The target was the HTH arsR-type domain-containing protein from Candidatus Cloacimonas sp. 4484_209.

Target sequence: MCICVNERKMEEYLDIFKALSDNTRLRTICLLIKAKGELCLCEVADALGKNHYNVSRHFKVLKRAGLVKEHWEGRYVFYSLAEPQKLFQEHILKAVSTIRKKLLKDDYKRLKLRLTLREDGKCVVGMNSREWGKKLSLFINKDKD

Starting binder sequence: SDDDWDDDELFYDFLKALFKIIIEKIKKQNKKGGNSGENEEIYEIIEALDKAMREFIKEREEE

Predicted structure:
């Protein structure tokens, strides 16, 4: 019993660390911290400038590591930060929240813009939408990546 | 691939912030009367992060 708990604790730390050793997953956690609430998959993907399929896979990794939780409302999936249950998780979230904002500037601008497409606080614009494409091109035309 | 070389800066920023938080908590605890059992989890976290950081640096040296 005690030996199994020790090995699981170390493996849990490494799993969380590995989940955050990825640019897209770190940026995803930063967006969730910034939002202070739920974001739907399409909103995160649009804010990151990544395709929906790629971000969905990253959320599966984050969920398996216990860093995010999933909430289904009808056909839409929303993600939010999991409540930290341990001191380690609190330290992780605090450290992520202090990442220099200049590294995330474009992500935060796109998120703010994307959230203006909500109606009554709900995500109503899906992936690859014409509405998002128009909004983004009017706001940012410089991105080539 | 969705990897930008700026990945390293974001990750290093995260690690630096985490280590700073942990070190300050250890310093505060040492001022109060030295090590106690409640610090053992923090030391385990530091060891895990040290191991992962060494692996991350080793990968970069091979490039």
């Amino acid at each position: 019993m005690c030996i199994c708990v020790n090995e699981r604790k170390m493996e849990e730390y490494l799993d969380i660390f590995k989940a955050l050793s990825d640019n897209t997953r770190l940026r995803t956690i930063c967006l969730l911290i910034k939002a202070k609430g739920e974001l739907c998959l399409c909103e995160v993907a649009d804010a990151l400038g990544k395709n929906h399929y790629n971000v969905s896979r990253h959320f599966k990794v984050l969920k398996r590591a216990g860093l995010v939780k999933e909430h289904w409302e009808g056909r839409y999936v929303f993600y939010s930060l999991a409540e930290p249950q341990k001191l380690f998780q609190e330290h992780i979230l605090k450290a992520v929240s202090t990442i220099r904002k200049k590294l995330l500037k474009d992500d935060y601008k796109r998120l703010k813009l994307r959230l203006t497409l909500r109606e009554d606080g709900k995500c109503v614009v899906g992936m690859n939408s014409r509405e998002w494409g128009k909004k983004l091109s009017l706001f940012i035309n410089k991105d080539k990546d | 691939s969705d990897d930008d070389w700026d990945d390293d800066e974001l990750f290093y920023d995260f690690l630096k912030a985490l280590f700073k938080i942990i070190i300050e908590k250890i310093k505060k605890q040492n001022k109060k009367g030295g090590n106690s059992g409640e610090n053992e989890e923090i030391y385990e976290i530091i060891e895990a992060l040290d191991k992962a950081m060494r692996e991350f640096i080793k990968e970069r040296e091979e490039e």

All structures and binding outcomes here were predicted by computer, and none was measured.

## Variant 1

Changing binder Leu10 to Met and Glu55 to Met improved predicted binding. In helix 1, Met10 kept leucine's contacts with target Arg27, Ile99, Leu103 and Leu104 and also reached Leu26. In helix 2, Met55 lay against target Lys18, where glutamate had found no steady partner. Either flexible, nonpolar side chain could have helped, and both were carried forward.

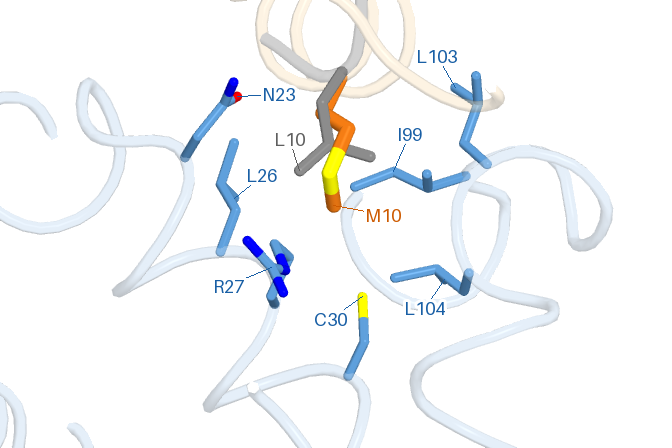
Leu10 to Met near target Leu26, Arg27, Ile99, Leu103 and Leu104, with the old side chain gray, the new one orange and target residues blue. Only one of the repeated predictions is pictured each time, with dashes for its possible hydrogen bonds; a bond that most other predictions lack is treated as absent in the text.

## Variant 2

Ala48 to Arg, Met55 to Gln and Phe56 to Leu were together predicted to be damaging. The binder could not be placed reliably, so the new contacts were unknown. Ala48 had faced target Met10, Tyr13 and Phe17, a largely nonpolar patch that might accommodate a long, charged arginine poorly. The variant was dropped.

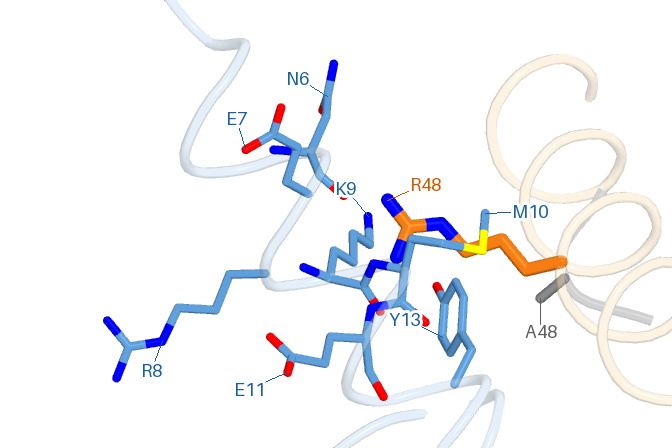
Ala48 to Arg, overlaid on the earlier pose, near target Lys9, Met10 and Tyr13.

## Variant 3

With Phe11 to Arg and Ala48 to Phe, the design was a poorer predicted binder. Arg11 retained target Ser21 but gave up Leu20 and Leu26. Phe48 added target Leu14 and Phe88, while binder Ile45 and Leu49 lost their packing on Phe88 and Phe17, respectively. Lost nonpolar contact at 11 or crowding at 48 could explain the result, and neither substitution was kept.

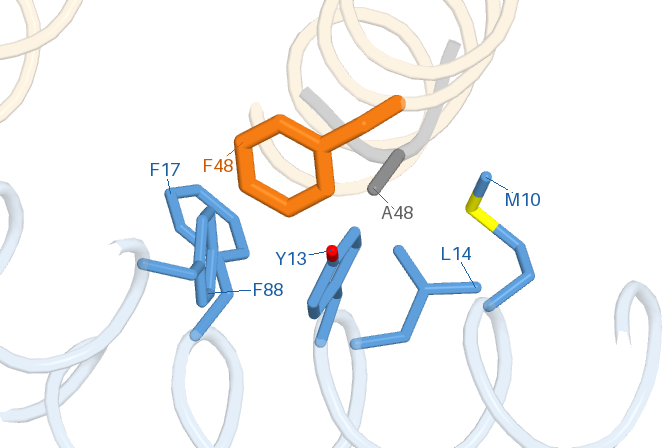
Ala48 to Phe among target Met10, Tyr13, Leu14, Phe17 and Phe88.

## Variant 4

Ile45 to Asp, alone, was predicted to be advantageous. This helix 2 position exchanged packing on target Phe88 for a salt bridge with Lys9. Binder Leu49 and Ala52 gained contact with target Tyr13, although Met55 left Lys18. The charge pair and resettled helix probably outweighed the losses, and this became the best design so far.

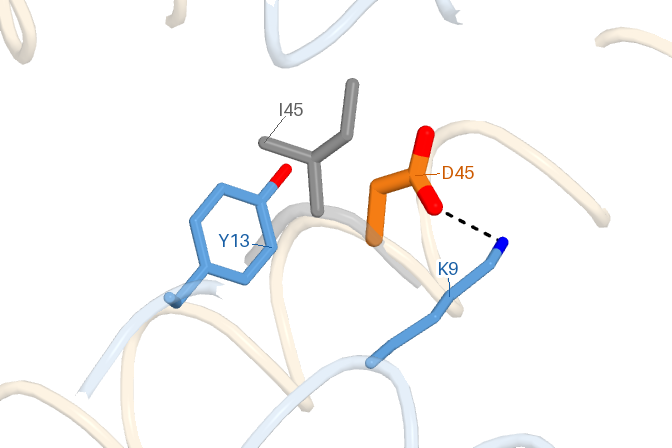
Ile45 to Asp beside target Lys9 and Tyr13, with the old binder overlaid on the new pose.

## Variant 5

Predicted binding was essentially unchanged by Glu41 to Lys and Glu47 to Arg. These helix 2 glutamates had only grazed target Lys9 and Asn6, and their replacements made no lasting contact, which may explain why reversing both charges mattered so little. Neither was retained.

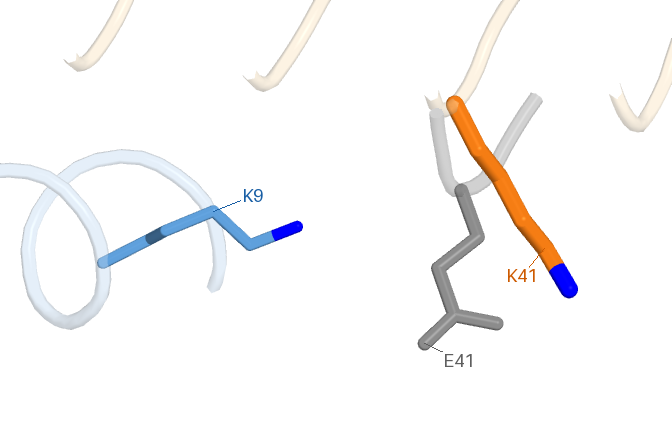
Glu41 to Lys near target Lys9.

## Variant 6

Glu9 to Asp, Phe11 to Tyr, Ala52 to Ile and Phe56 to Gln were computed to be strongly unfavorable as a set. No dependable pose emerged. Glu9 had paired with target Arg100, and Phe11 had touched Phe17, Leu20 and Ser21. Ala52 and Phe56 had both rested on target Leu14 and Phe17, so added bulk at 52 or loss of the ring at 56 were plausible causes. All four were discarded.

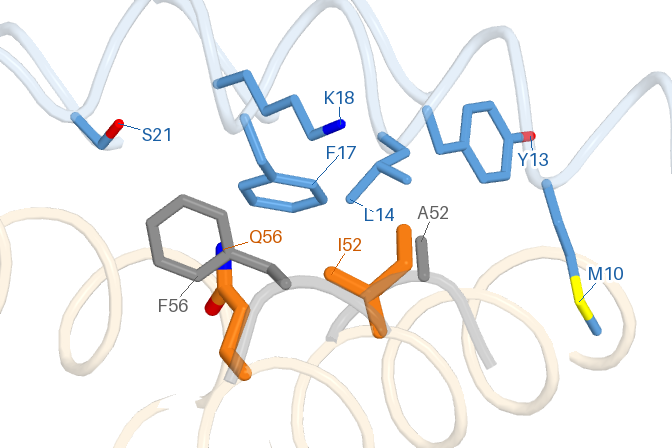
Ala52 to Ile and Phe56 to Gln near target Tyr13, Leu14, Phe17 and Lys18.

## Variant 7

The variant combining Phe11 to Tyr, Asp13 to Glu, Glu44 to Tyr and Glu47 to Gly was predicted to bind more tightly. Tyr11 traded target Phe17 for Leu26. The longer Glu13 kept the salt bridge to target Arg100 and added packing and a hydrogen bond to its backbone. Previously marginal, position 44 now met target Tyr13, Leu87 and Phe88 and hydrogen-bonded to His91, while Gly47 stayed peripheral. Binder Glu40 replaced Asp45 as the partner of target Lys9. All four substitutions went forward, their individual contributions unresolved.

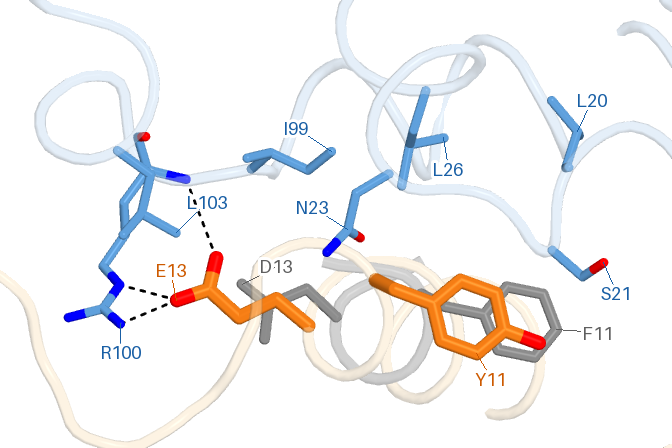
Phe11 to Tyr and Asp13 to Glu near target Leu20, Ser21, Leu26 and Arg100.

## Variant 8

Asp3 to Gln, Tyr11 to Phe and Ala48 to Val reduced predicted binding. Position 3 stayed clear of the target. Phe11 shifted from target Leu26 to Phe17, Val48 lost alanine's contact with Lys9, and binder Glu40 lost its salt bridges to Lys9 and Lys86. The substitutions at the interface were the likelier causes, and the variant was set aside.

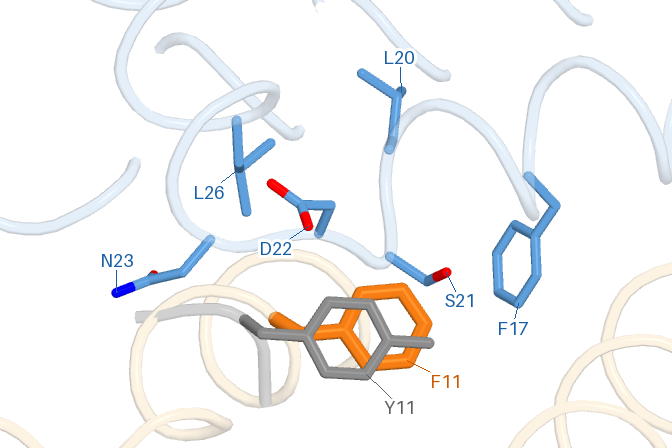
Tyr11 to Phe near target Phe17, Leu20, Ser21 and Leu26.

## Variant 9

On its own, Asp3 to Gln was predicted to be tolerated, with no clear gain or loss. Neither side chain at this loop position engaged the target. Binder Glu40 again parted from target Lys86, suggesting that this pairing was dispensable. Asp3 was kept.

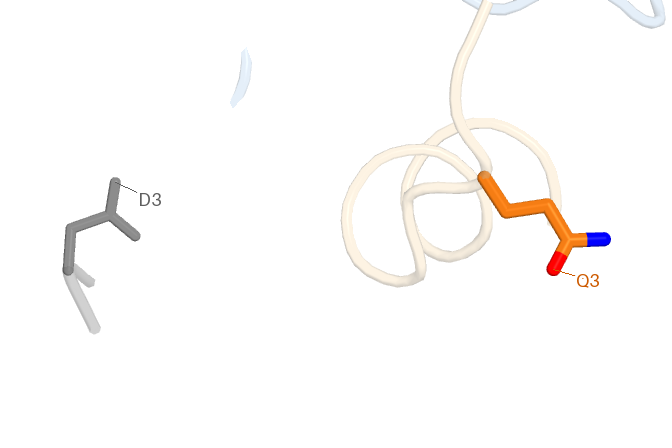
Asp3 to Gln, with the old binder overlaid on the new pose and no target residue close enough to draw.

## Variant 10

Met10 to Tyr, Glu40 to Lys and Glu41 to Met gave a much poorer predicted binder. Tyr10 hydrogen-bonded to the backbone of target Leu103 but lost Leu26 and Ile99, perhaps because a rigid ring fitted less well than methionine. Lys40 abandoned glutamate's contacts with target Lys9, Lys86 and Leu87, consistent with repulsion between lysines. Met41 had no steady partner. None was carried forward.

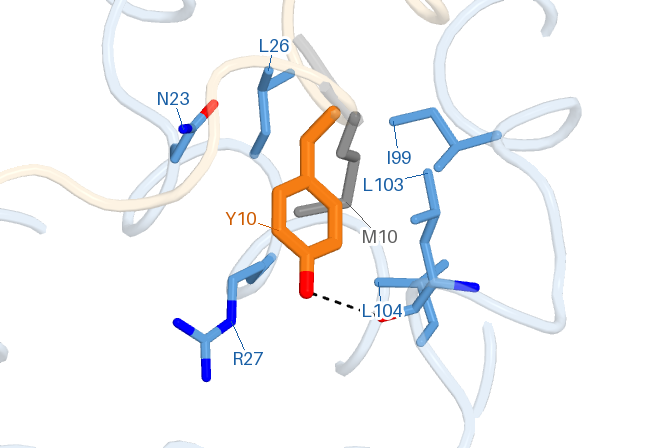
Met10 to Tyr among target Leu26, Arg27, Ile99, Leu103 and Leu104.

## Variant 11

Predicted binding fell sharply with Ala17 to Met, Glu40 to Asn and Phe56 to Tyr. The binder's placement became uncertain. Ala17 had sat against target Ala95, possibly leaving no room for methionine. Asn40 removed a charge that had paired with target lysines, and Tyr56 added a hydroxyl to a ring that had touched Phe17, Lys18 and Ser21. The variant was not pursued.

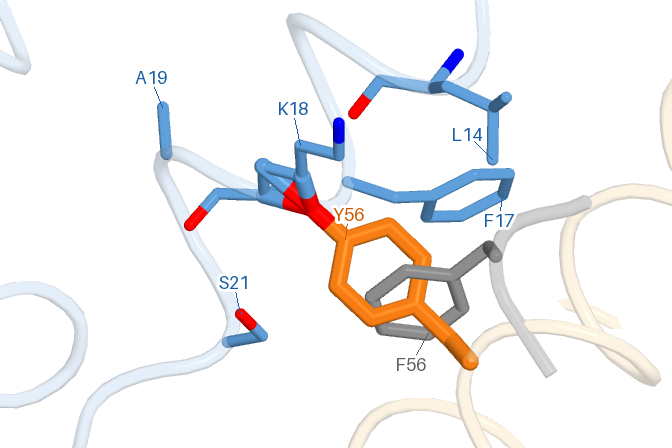
Phe56 to Tyr near target Leu14, Phe17, Lys18 and Ser21.

## Variant 12

Ile22 to Leu, Lys25 to Ser and Met53 to Ala were computed to be favorable. In helix 1, Leu22 packed against target Phe17 and Phe88, whereas isoleucine had only brushed Phe88. Ser25 largely withdrew from target Leu87 and His91, and Ala53 still touched Phe17. Leucine's shape may have suited the aromatic patch better, although it was not tested alone. This became the best design so far.

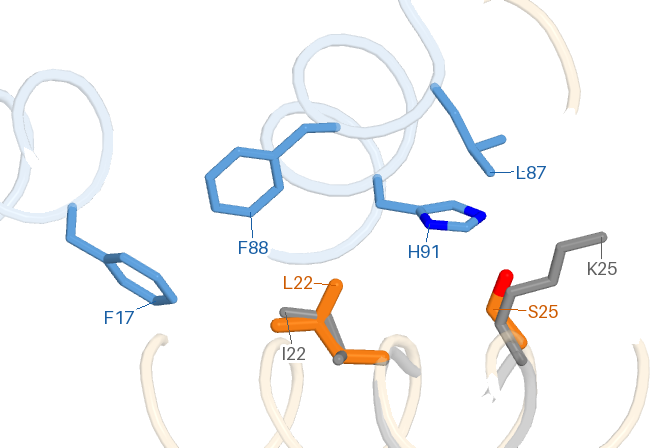
Ile22 to Leu and Lys25 to Ser near target Phe17, Leu87, Phe88 and His91.

## Variant 13

With Tyr11 to Phe and Ile46 to Leu, the design was predicted to bind more weakly. Phe11 kept target Ser21 and Leu26 and added Leu20, while position 46 remained out of contact. The local packing did not explain the decline, although binder Asp7 lost contact with target Asn23 and Glu40 with Lys9. Both substitutions were dropped.

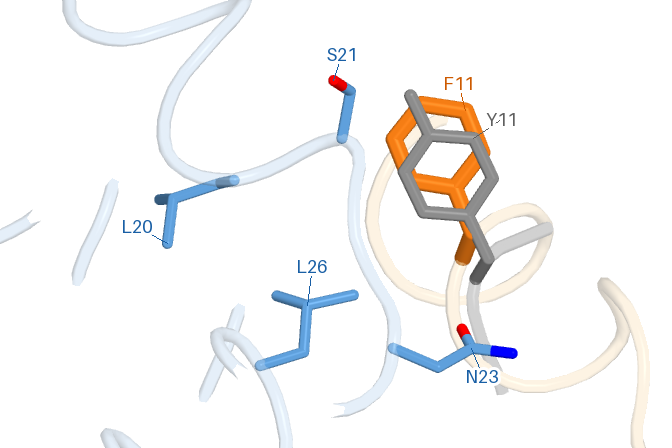
Tyr11 to Phe near target Leu20, Ser21, Asn23 and Leu26.

## Variant 14

Glu13 to Gln with Ser25 to Phe was predicted to be severely damaging. Neutral Gln13 preserved the packing and backbone hydrogen bond with target Arg100 but lost the salt bridge, and binder Glu9 lost its own bridge to that arginine. Phe25 gained packing on target Leu87 and His91. The missing charge pairs seemed the likelier cause, and the variant was discarded.

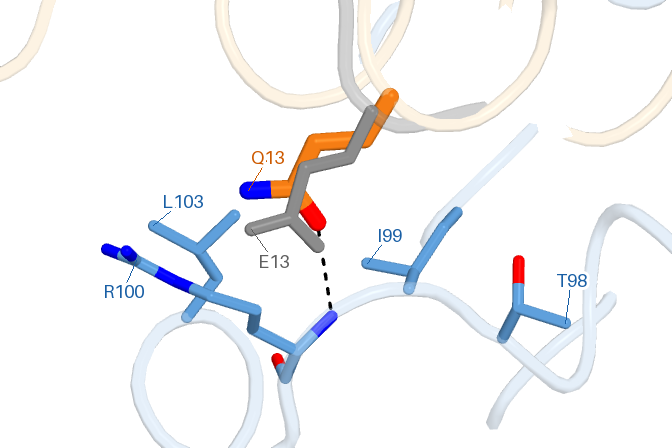
Glu13 to Gln near target Ile99, Arg100 and Leu103.

## Variant 15

Phe14 to Gln and Glu59 to Gln greatly reduced predicted binding. No trustworthy pose was found. Phe14 had filled a hydrophobic pocket formed by target Leu20, Leu26, Ile92, Ala95, Val96 and Ile99, an unlikely home for a polar amide. Gln59 also removed the charge that had paired with target Lys18. Neither was kept.

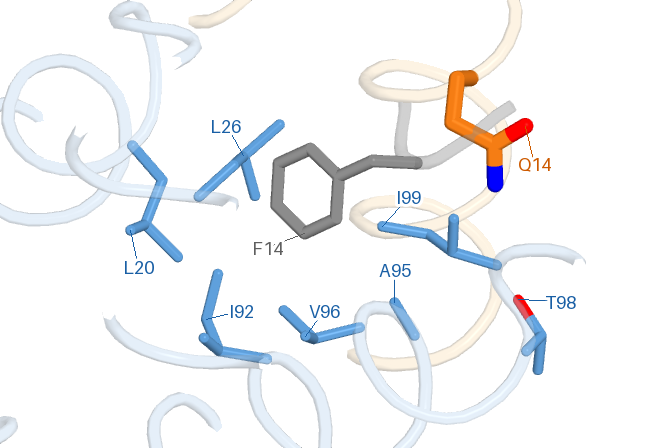
Phe14 to Gln, overlaid on the earlier pose, among target Leu20, Leu26, Ile92, Val96 and Ile99.

## Variant 16

Phe19 to Glu, Asn39 to Thr and Ala48 to Val made a better predicted binder. The pose shifted, and Val48 contacted target Met10, Phe17 and Phe88, where alanine had met Lys9, Met10 and Tyr13. Glu19 gave up phenylalanine's contact with target Phe17, and position 39 remained free. Binder Phe14 gained target Phe17 but lost Leu26 and Ile99. Valine had also appeared in variant 8, so any benefit probably depended on its surroundings. All three were carried forward.

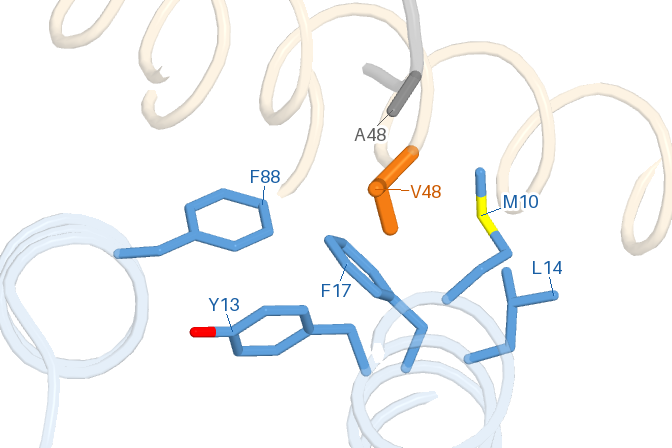
Ala48 to Val near target Met10, Phe17 and Phe88, with the old binder overlaid on the new pose.

## Variant 17

Leu18 to Lys, alone, was computed to be highly unfavorable. The complex could no longer be modelled with confidence. In helix 1, Leu18 had nestled among target Phe17, Phe88, His91, Ile92 and Ala95, where burying a charge without an acidic partner would probably be costly. Leucine was retained.

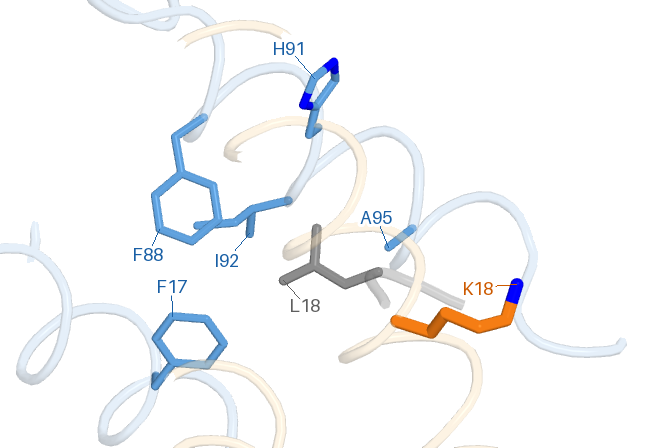
Leu18 to Lys, overlaid on the earlier pose, among target Phe17, Phe88, His91, Ile92 and Ala95.

## The resulting design

Variant 16 was the best overall, with a confidently modelled interface and far better predicted binding than the starting design.

Final binder sequence: SDDDWDDDEMYYEFLKALEKILIESIKKQNKKGGNSGETEEIYYDIGVLDKAARMFIKEREEE

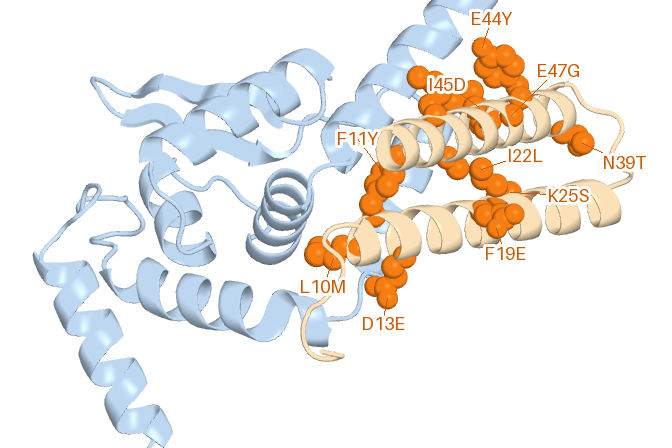
The final complex, with the target pale blue, the binder pale orange and side chains that differ from the start as orange spheres.

## What the predictions favored

The predictions favored a nonpolar face on binder helix 1: flexible Met10 against target Leu26, Ile99 and Leu103, aromatic Phe14 against Leu20, Ile92 and Val96, small Ala17 against Ala95, and Leu18 and Leu22 around Phe88. Tyr11, which finally hydrogen-bonded to the backbone of target Phe17, accompanied better outcomes than reversions to phenylalanine. Acidic Glu9 and Glu13 complemented target Arg100.

On helix 2, the predictions favored small nonpolar residues at 48 and 52 against target Phe17, with Tyr44 beside target Met10 and Phe56 retained. An acid near target Lys9 recurred, supplied at different stages by binder positions 44, 45, 40 and 41.

The clearest thing to avoid was a positive charge at binder position 18. Variants with a polar residue at 14, a neutral one at 13, bulky side chains at 10, 17, 48 or 52, or replacements for Phe56 also had weaker predicted binding, although each included other substitutions.